The target was the sulfur carrier protein ThiS from Sporomusaceae.

Target sequence: MTLTINGKEEIVANGTTLAALIQEKGLKPAVIVVEYNGTIVKKEEWPNIILKNTDCLEIVAFIGGG

Starting nanobody, numbered sequentially along the chain: EVQLLESGGGEVQPGGSLRLSCAASGFTLSSYHMSWYRQAPGKQREWVSTIRRTGRTLYAESVKGRFTISRDNAKNTLYLQMSSLRAEDTAVYYCAKHDYDGSLSPGFGYSWGQGTLVTVKP

Predicted complex (target, then binder):
Amino acid sequence: MTLTINGKEEIVANGTTLAALIQEKGLKPAVIVVEYNGTIVKKEEWPNIILKNTDCLEIVAFIGGG
Amino acid sequence: EVQLLESGGGEVQPGGSLRLSCAASGFTLSSYHMSWYRQAPGKQREWVSTIRRTGRTLYAESVKGRFTISRDNAKNTLYLQMSSLRAEDTAVYYCAKHDYDGSLSPGFGYSWGQGTLVTVKP
Repeated sequence: MTLTINGKEEIVANGTTLAALIQEKGLKPAVIVVEYNGTIVKKEEWPNIILKNTDCLEIVAFIGGG
Repeated sequence: EVQLLESGGGEVQPGGSLRLSCAASGFTLSSYHMSWYRQAPGKQREWVSTIRRTGRTLYAESVKGRFTISRDNAKNTLYLQMSSLRAEDTAVYYCAKHDYDGSLSPGFGYSWGQGTLVTVKP
């Protein structure tokens, strides 16, 4: 399936959850904010979000964790 | 070549206002998440505010209601309007471009300006 992540199209395996995508990208949950189709979603919600074709993610990472 | 040039810093009294500017070159500012960070002496760099490439804004709780991030896409310039300034807002303020590399690798790259000093007198 094809997603848009930060304005760039990416191909992702069918059935991938948001949690799995975050882990696959090696992103640290404690230092990112994720917007899923216009709504900020907390990390507790990520395992329950099954990504669909044409979904839009905006991921913002912050420096200063540590 | 990406360049970020901050300006607008200075000395102000508590309760005062300043507007910081960040002139961007080498990229289209509205295509990226853009942030302001600050660093007080002896402290770690601290996130202040982000304007997402979509135009939506985020604020650190310590500045919410007092600071406003904005951009002027025609001038390729990022702004931070600061009001109700307090002594704890004293810091060097940095403009940051979130480097988007498609991989979203660990430790997202940022491009930084040189910073502009804001001093709020006690």

None of these binders was made or assayed, so all structures and binding effects are predictions.

The first mutant combined H33->L in the binder's CDR1 with L104->M in CDR3, and the predicted effect on binding was a loss. Neither it nor the starting design could be placed reliably on the target, so there were no contacts to explain the drop. The starting design remained the baseline.

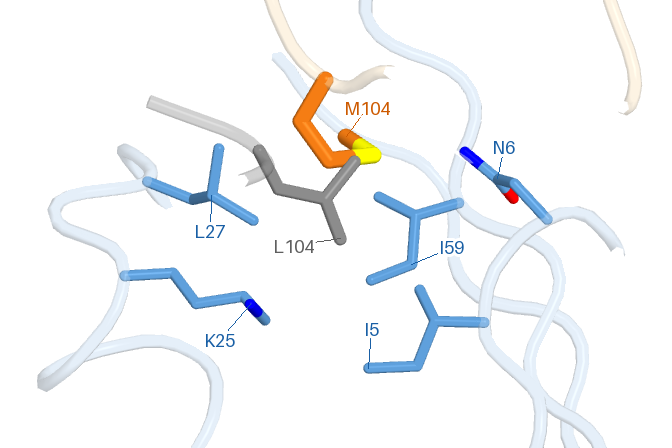
L104->M near target K25, L27 and I59, with the old side chain gray, the new one orange and target residues blue. Each close-up shows one of several predicted models, with close polar atoms joined by dashes; the text follows the consensus of the predictions, so the two can differ.

Calculations indicated that D101->Y with S103->F, both in CDR3, was about neutral toward complex formation. Two polar side chains became aromatic, but the binding mode stayed uncertain, and neither mutation was kept.

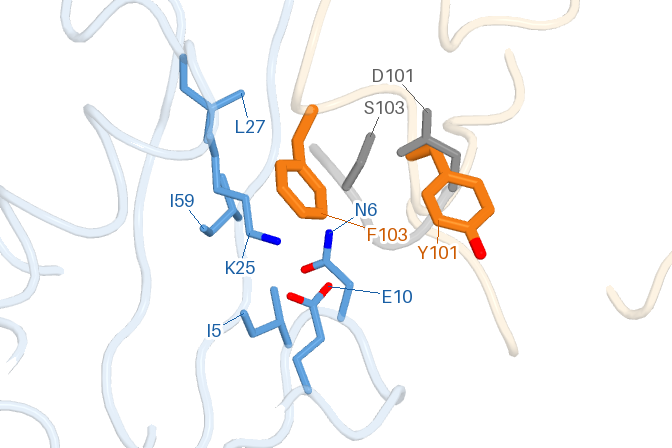
D101->Y and S103->F near target I5, K25, L27 and I59, with the old binder laid onto the new pose.

R56->K in CDR2 plus Y110->W in CDR3 produced looser predicted binding than the baseline. Both swaps preserved the general character of the side chain, one positive and one aromatic. Without a trustworthy complex, the loss had no structural explanation.

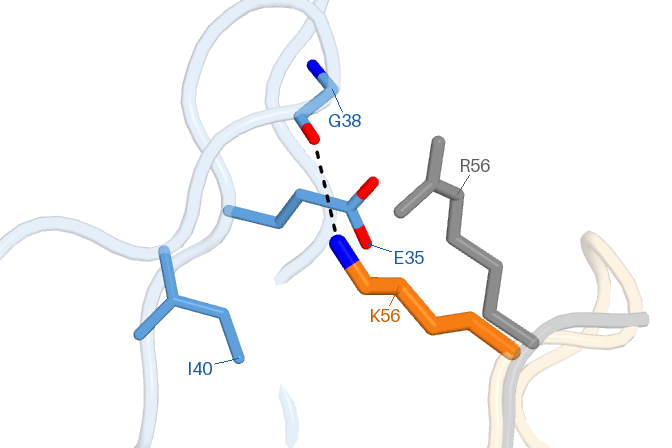
R56->K beside target E35, G38 and I40.

Carrying R53->T in CDR2, the binder was expected to bind worse than the baseline. This single mutation suggested that the arginine's length or charge was useful, although the binder's placement was still too uncertain to identify a partner. The arginine stayed.

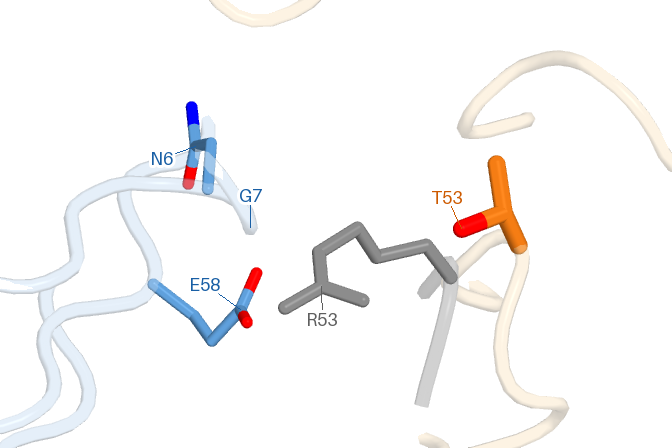
R53->T beside target N6, G7 and E58.

Next door in CDR2, R52->L was flagged for a large predicted affinity gain. The binder now settled into a well-defined position, with L52 against E35 and V60 on the target's strands. A compact hydrophobic side chain plausibly suited the valine and the nonpolar stem of the glutamate better than a long, charged one did. Having an acidic residue nearby was evidently not enough to favor arginine. This mutant became the baseline.

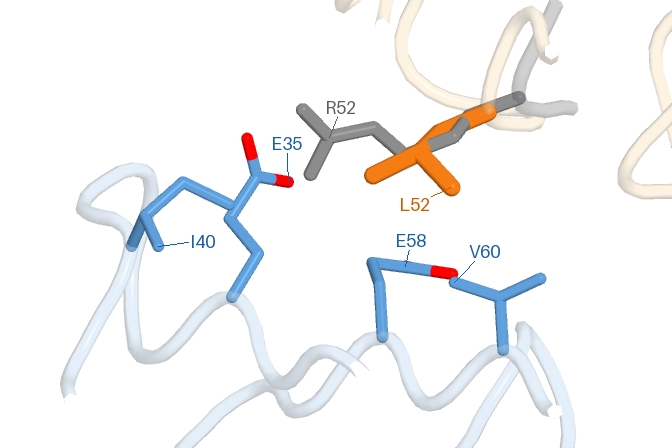
R52->L among target E35, I40, E58 and V60.

Modeled next was L104->H in CDR3, and it appeared to leave binding essentially unaffected. The leucine had rested against target K25 and L27, whereas the histidine found no lasting partner. Those leucine contacts therefore seemed to be worth little, and the baseline was unchanged.

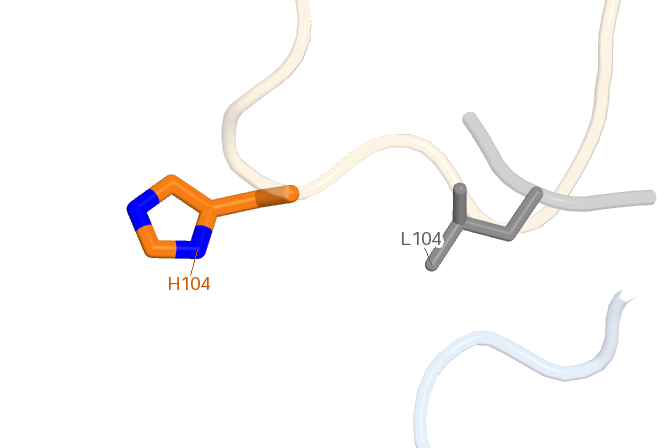
L104->H with the old binder laid onto the new pose and no target residue close enough to draw.

The computed binding call for R56->T in CDR2 with Y100->W in CDR3 was a gain. Binder R56 had formed a salt bridge with target E35, hydrogen-bonded to the G38 backbone and leaned on I40, while threonine made only a hydrogen bond to E35. Binder Y100 had lain against target N6, with a backbone hydrogen bond to K8, while tryptophan lay against K25, L27 and I59.

The larger ring may have covered that mostly nonpolar patch better, though the two mutations were never separated. Elsewhere, binder H98 gained contact with target V60, while binder L104 and W112 lost target L27 and I63, respectively. Both mutations were carried forward.

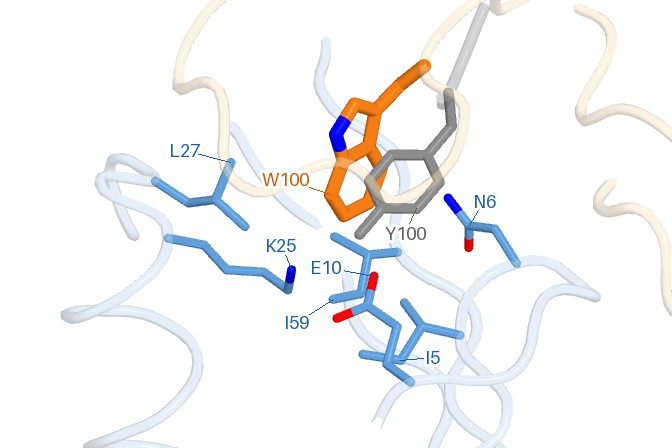
Y100->W near target N6, K25, L27 and I59.

Calculations indicated that L58->D in CDR2 with D101->R in CDR3 strongly disfavored complex formation. Binder L58 had sat against target V33, which aspartate only grazed, and R101 lost the faint contact D101 had made with target K8. Binder W112 regained target I63, but the pair was dropped. Placing a charge beside a hydrophobic valine was a likely cost, though the charge reversal at 101 could have contributed.

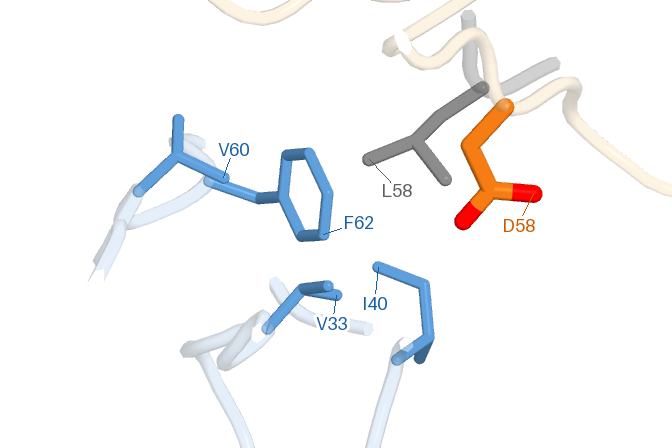
L58->D near target V33, I40, V60 and F62.

S31->K in CDR1 produced predicted binding roughly equivalent to the baseline's. Neither serine nor lysine engaged the target consistently, so the added charge presumably had nothing to act on. The serine was retained.

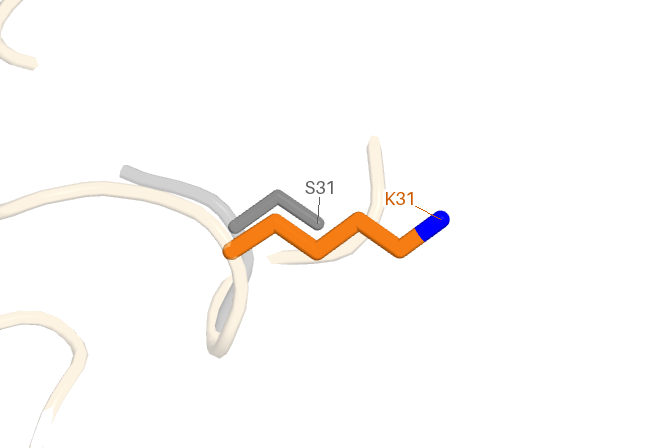
S31->K, with no target residue near enough to draw.

Carrying H98->F and G107->P in CDR3, the binder was predicted to bind better than the baseline. Histidine had contacted target V60, and phenylalanine covered both V60 and A61, a sensible match between a nonpolar ring and small hydrophobic residues. Position 107 had no persistent target contact either way, but proline might have stiffened the loop, so the credit could not be assigned. Binder D101 also settled against target K8 and binder W112 against target I63, while binder L104 left target K25. Both mutations joined the baseline.

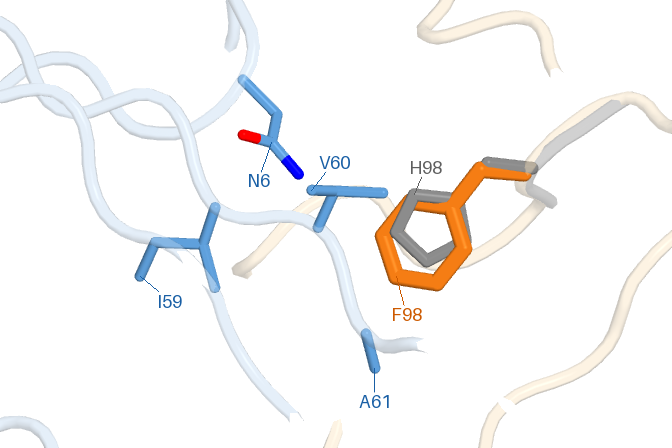
H98->F beside target N6, I59, V60 and A61.

The CDR3 pair F98->N and L104->P was flagged for a predicted affinity loss. The small, polar asparagine only brushed target V60 and A61, and proline made a glancing contact with target K25 where leucine had made no stable one. Binder D101 and F108 lost target K8 and L27, respectively, and binder G102 lost its backbone hydrogen bond to target K25. Either mutation could have unsettled the loop, and neither was kept.

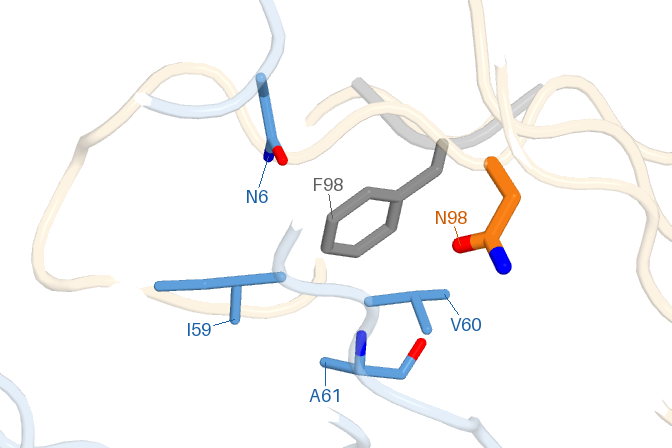
F98->N beside target N6, I59, V60 and A61.

When T54->V in CDR2 and Y110->W in CDR3 were modeled together, they appeared to impair binding. Valine preserved the contact with target E58 but lacked threonine's hydrogen bond to E35. Tryptophan lay against target A61 and I63, whereas tyrosine had touched I63 and hydrogen-bonded to the A61 backbone. Each mutation thus removed a hydroxyl group and a hydrogen bond, and either loss might have explained the result.

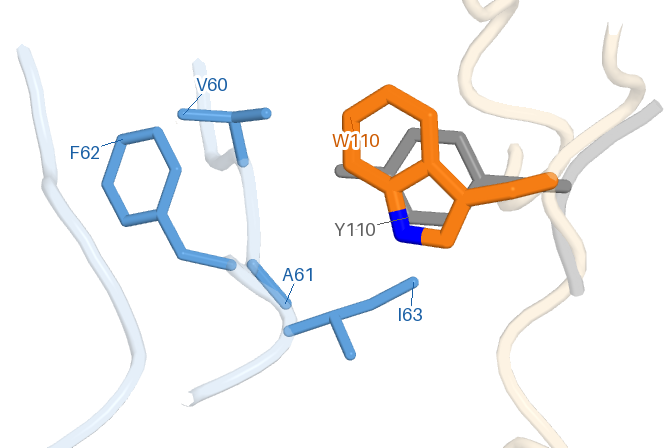
Y110->W along target V60, A61, F62 and I63.

For F98->H with Y110->F, the computed call was a loss. Histidine only skimmed target V60 and A61, and F110 kept target I63 but could not hydrogen-bond to the A61 backbone. Thinner packing and the missing hydroxyl were both plausible causes, and the baseline stood.

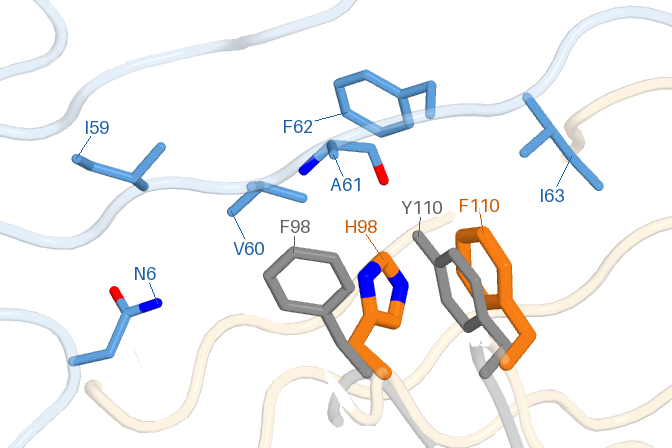
F98->H and Y110->F near target V60, A61, F62 and I63.

Calculations indicated that F98->L with Y110->F disfavored complex formation. Leucine reached target V60 but not A61, F110 again lacked the bond to the A61 backbone, and binder G102 lost its backbone hydrogen bond to target K25. Hydrophobicity alone may not have sufficed at 98, but since this mutant and the previous one shared Y110->F, that mutation could have accounted for both losses.

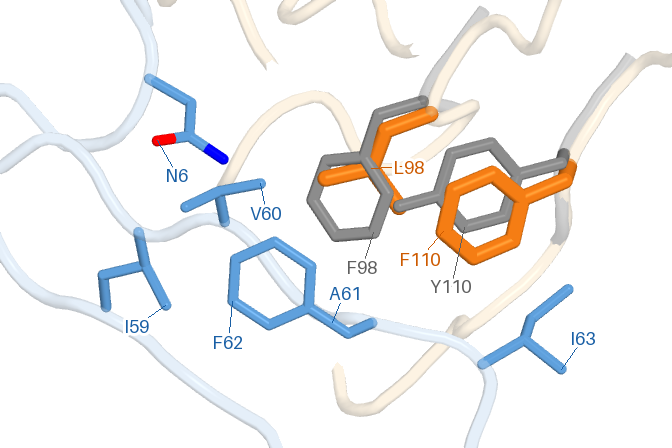
F98->L and Y110->F near target V60, A61, F62 and I63.

H33->S in CDR1 produced looser modeled binding than the baseline. The histidine had nestled against target N6, E58 and V60, hydrogen-bonding to N6 and to the I59 backbone. Serine retained only the V60 contact, probably because it was too short to bridge these residues. New contacts from binder R53 to target G7 and from the binder's S103 to target K25 did not make up the difference.

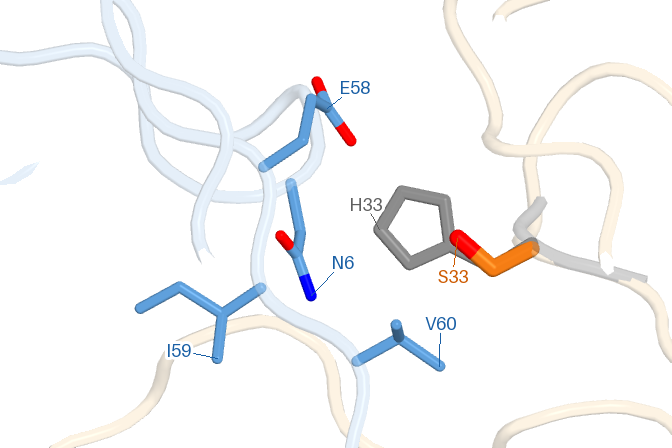
H33->S among target N6, E58, I59 and V60.

Carrying L58->W in CDR2, the binder was expected to bind far worse than the baseline. Leucine had contacted only target V33, whereas tryptophan reached V33, V60 and F62, so the contacts alone did not explain the loss. The bulky ring may have crowded a site that suited a medium-sized hydrophobic residue, a reading also consistent with the earlier mutant containing L58->D.

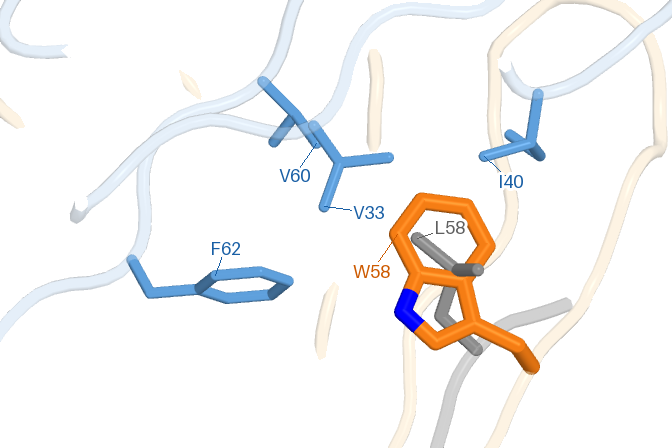
L58->W near target V33, I40, V60 and F62.

D101->M with F108->I, both in CDR3, was flagged as making little difference to predicted affinity. Position 101 traded target K8 for L27 and I59, while position 108 kept target A61 and traded L27 for I63. Methionine may have taken over the surface that phenylalanine vacated, leaving the balance about even. The pair was not adopted.

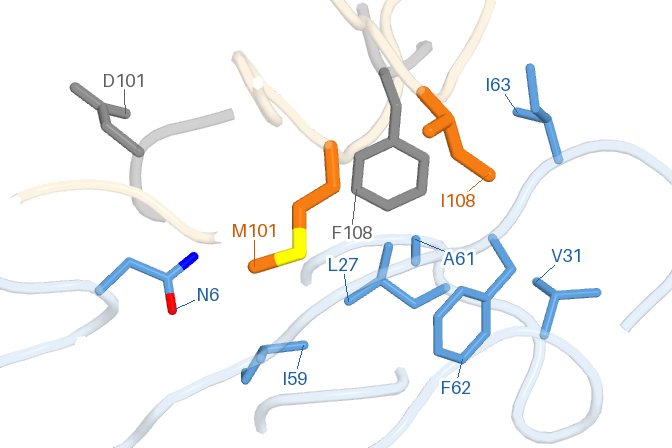
D101->M and F108->I near target L27, I59, A61 and I63, with the old binder laid onto the new pose.

Modeled together, P106->L and F108->Y in CDR3 appeared to leave binding about where it was. Proline had made only slight contact with target K25 and G26, and phenylalanine had rested on L27 and A61. Neither replacement held on to the target, while binder W100 picked up target I5. Either the old contacts mattered little or the new one offset them, and the baseline stayed.

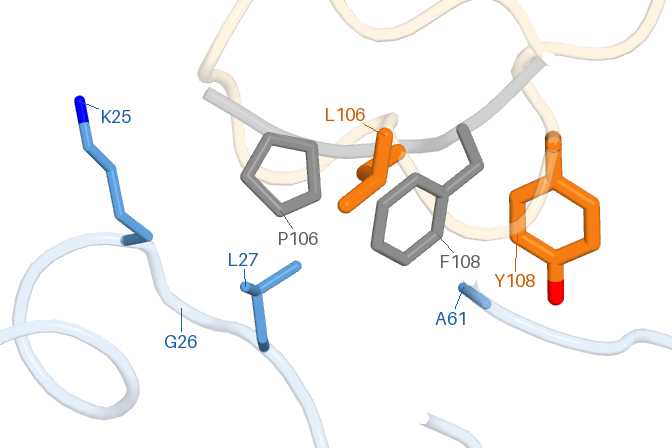
P106->L and F108->Y near target K25, G26, L27 and A61.

The predicted binding call for L52->Y in CDR2 with P106->Q in CDR3 was a large loss. Tyrosine kept leucine's contact with target V60, gave up E35, and added I40, E58 and a hydrogen bond to the V33 backbone. Glutamine lost proline's light touch on target K25 and G26. Binder L104 regained target K25, and binder W112 lost target I63. Since position 106 had tolerated leucine in the previous pair, an oversized residue at 52 was the likelier cause, though this was not isolated.

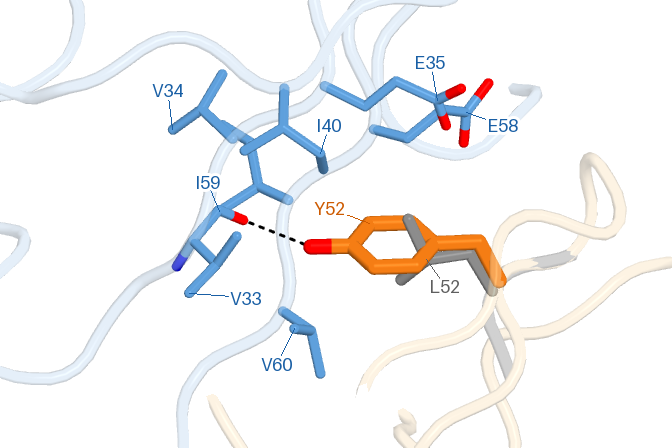
L52->Y among target V33, E35, I40, E58 and V60.

The best design overall carried R52->L, R56->T, H98->F, Y100->W and G107->P. It had a confidently modeled interface and was predicted to bind far better than the start.

Final sequence: EVQLLESGGGEVQPGGSLRLSCAASGFTLSSYHMSWYRQAPGKQREWVSTILRTGTTLYAESVKGRFTISRDNAKNTLYLQMSSLRAEDTAVYYCAKFDWDGSLSPPFGYSWGQGTLVTVKP

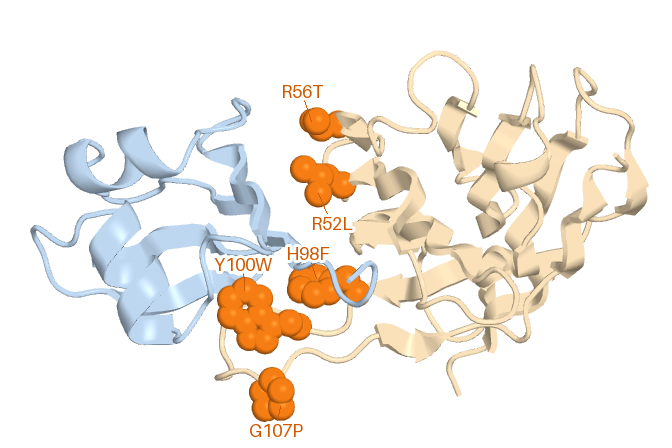
The final complex, with the target pale blue, the binder pale orange and the side chains that differ from the start as orange spheres.

Overall, the predictions favored well-fitted hydrophobic side chains against the target's strands and nearby loops. The clearest case was leucine at binder position 52, against target E35 and V60, along with leucine at 58, against target V33. In CDR3 they favored phenylalanine at 98 over target V60 and A61, and tryptophan at 100 against target K25, L27 and I59, although each arrived with a second mutation. The binder's framework extended this surface, with W47 on target F62, and Y37 and W112 on target I63.

Around that core, the predictions favored keeping polar partners: binder H33 for target N6 and the I59 backbone, and binder R53 for a salt bridge to target E58. With less direct support, they favored hydroxyl groups at binder T54 and T56 for target E35, and at binder Y110 for the target's A61 backbone. Binder positions 31, 101, 104, 106 and 108 accepted some substitutions without benefit. The things to avoid were arginine at 52, tryptophan at 58 and short side chains at 33 or 53, and probably also tyrosine at 52, a negative charge at 58 and loss of the hydroxyl at 54 or 110.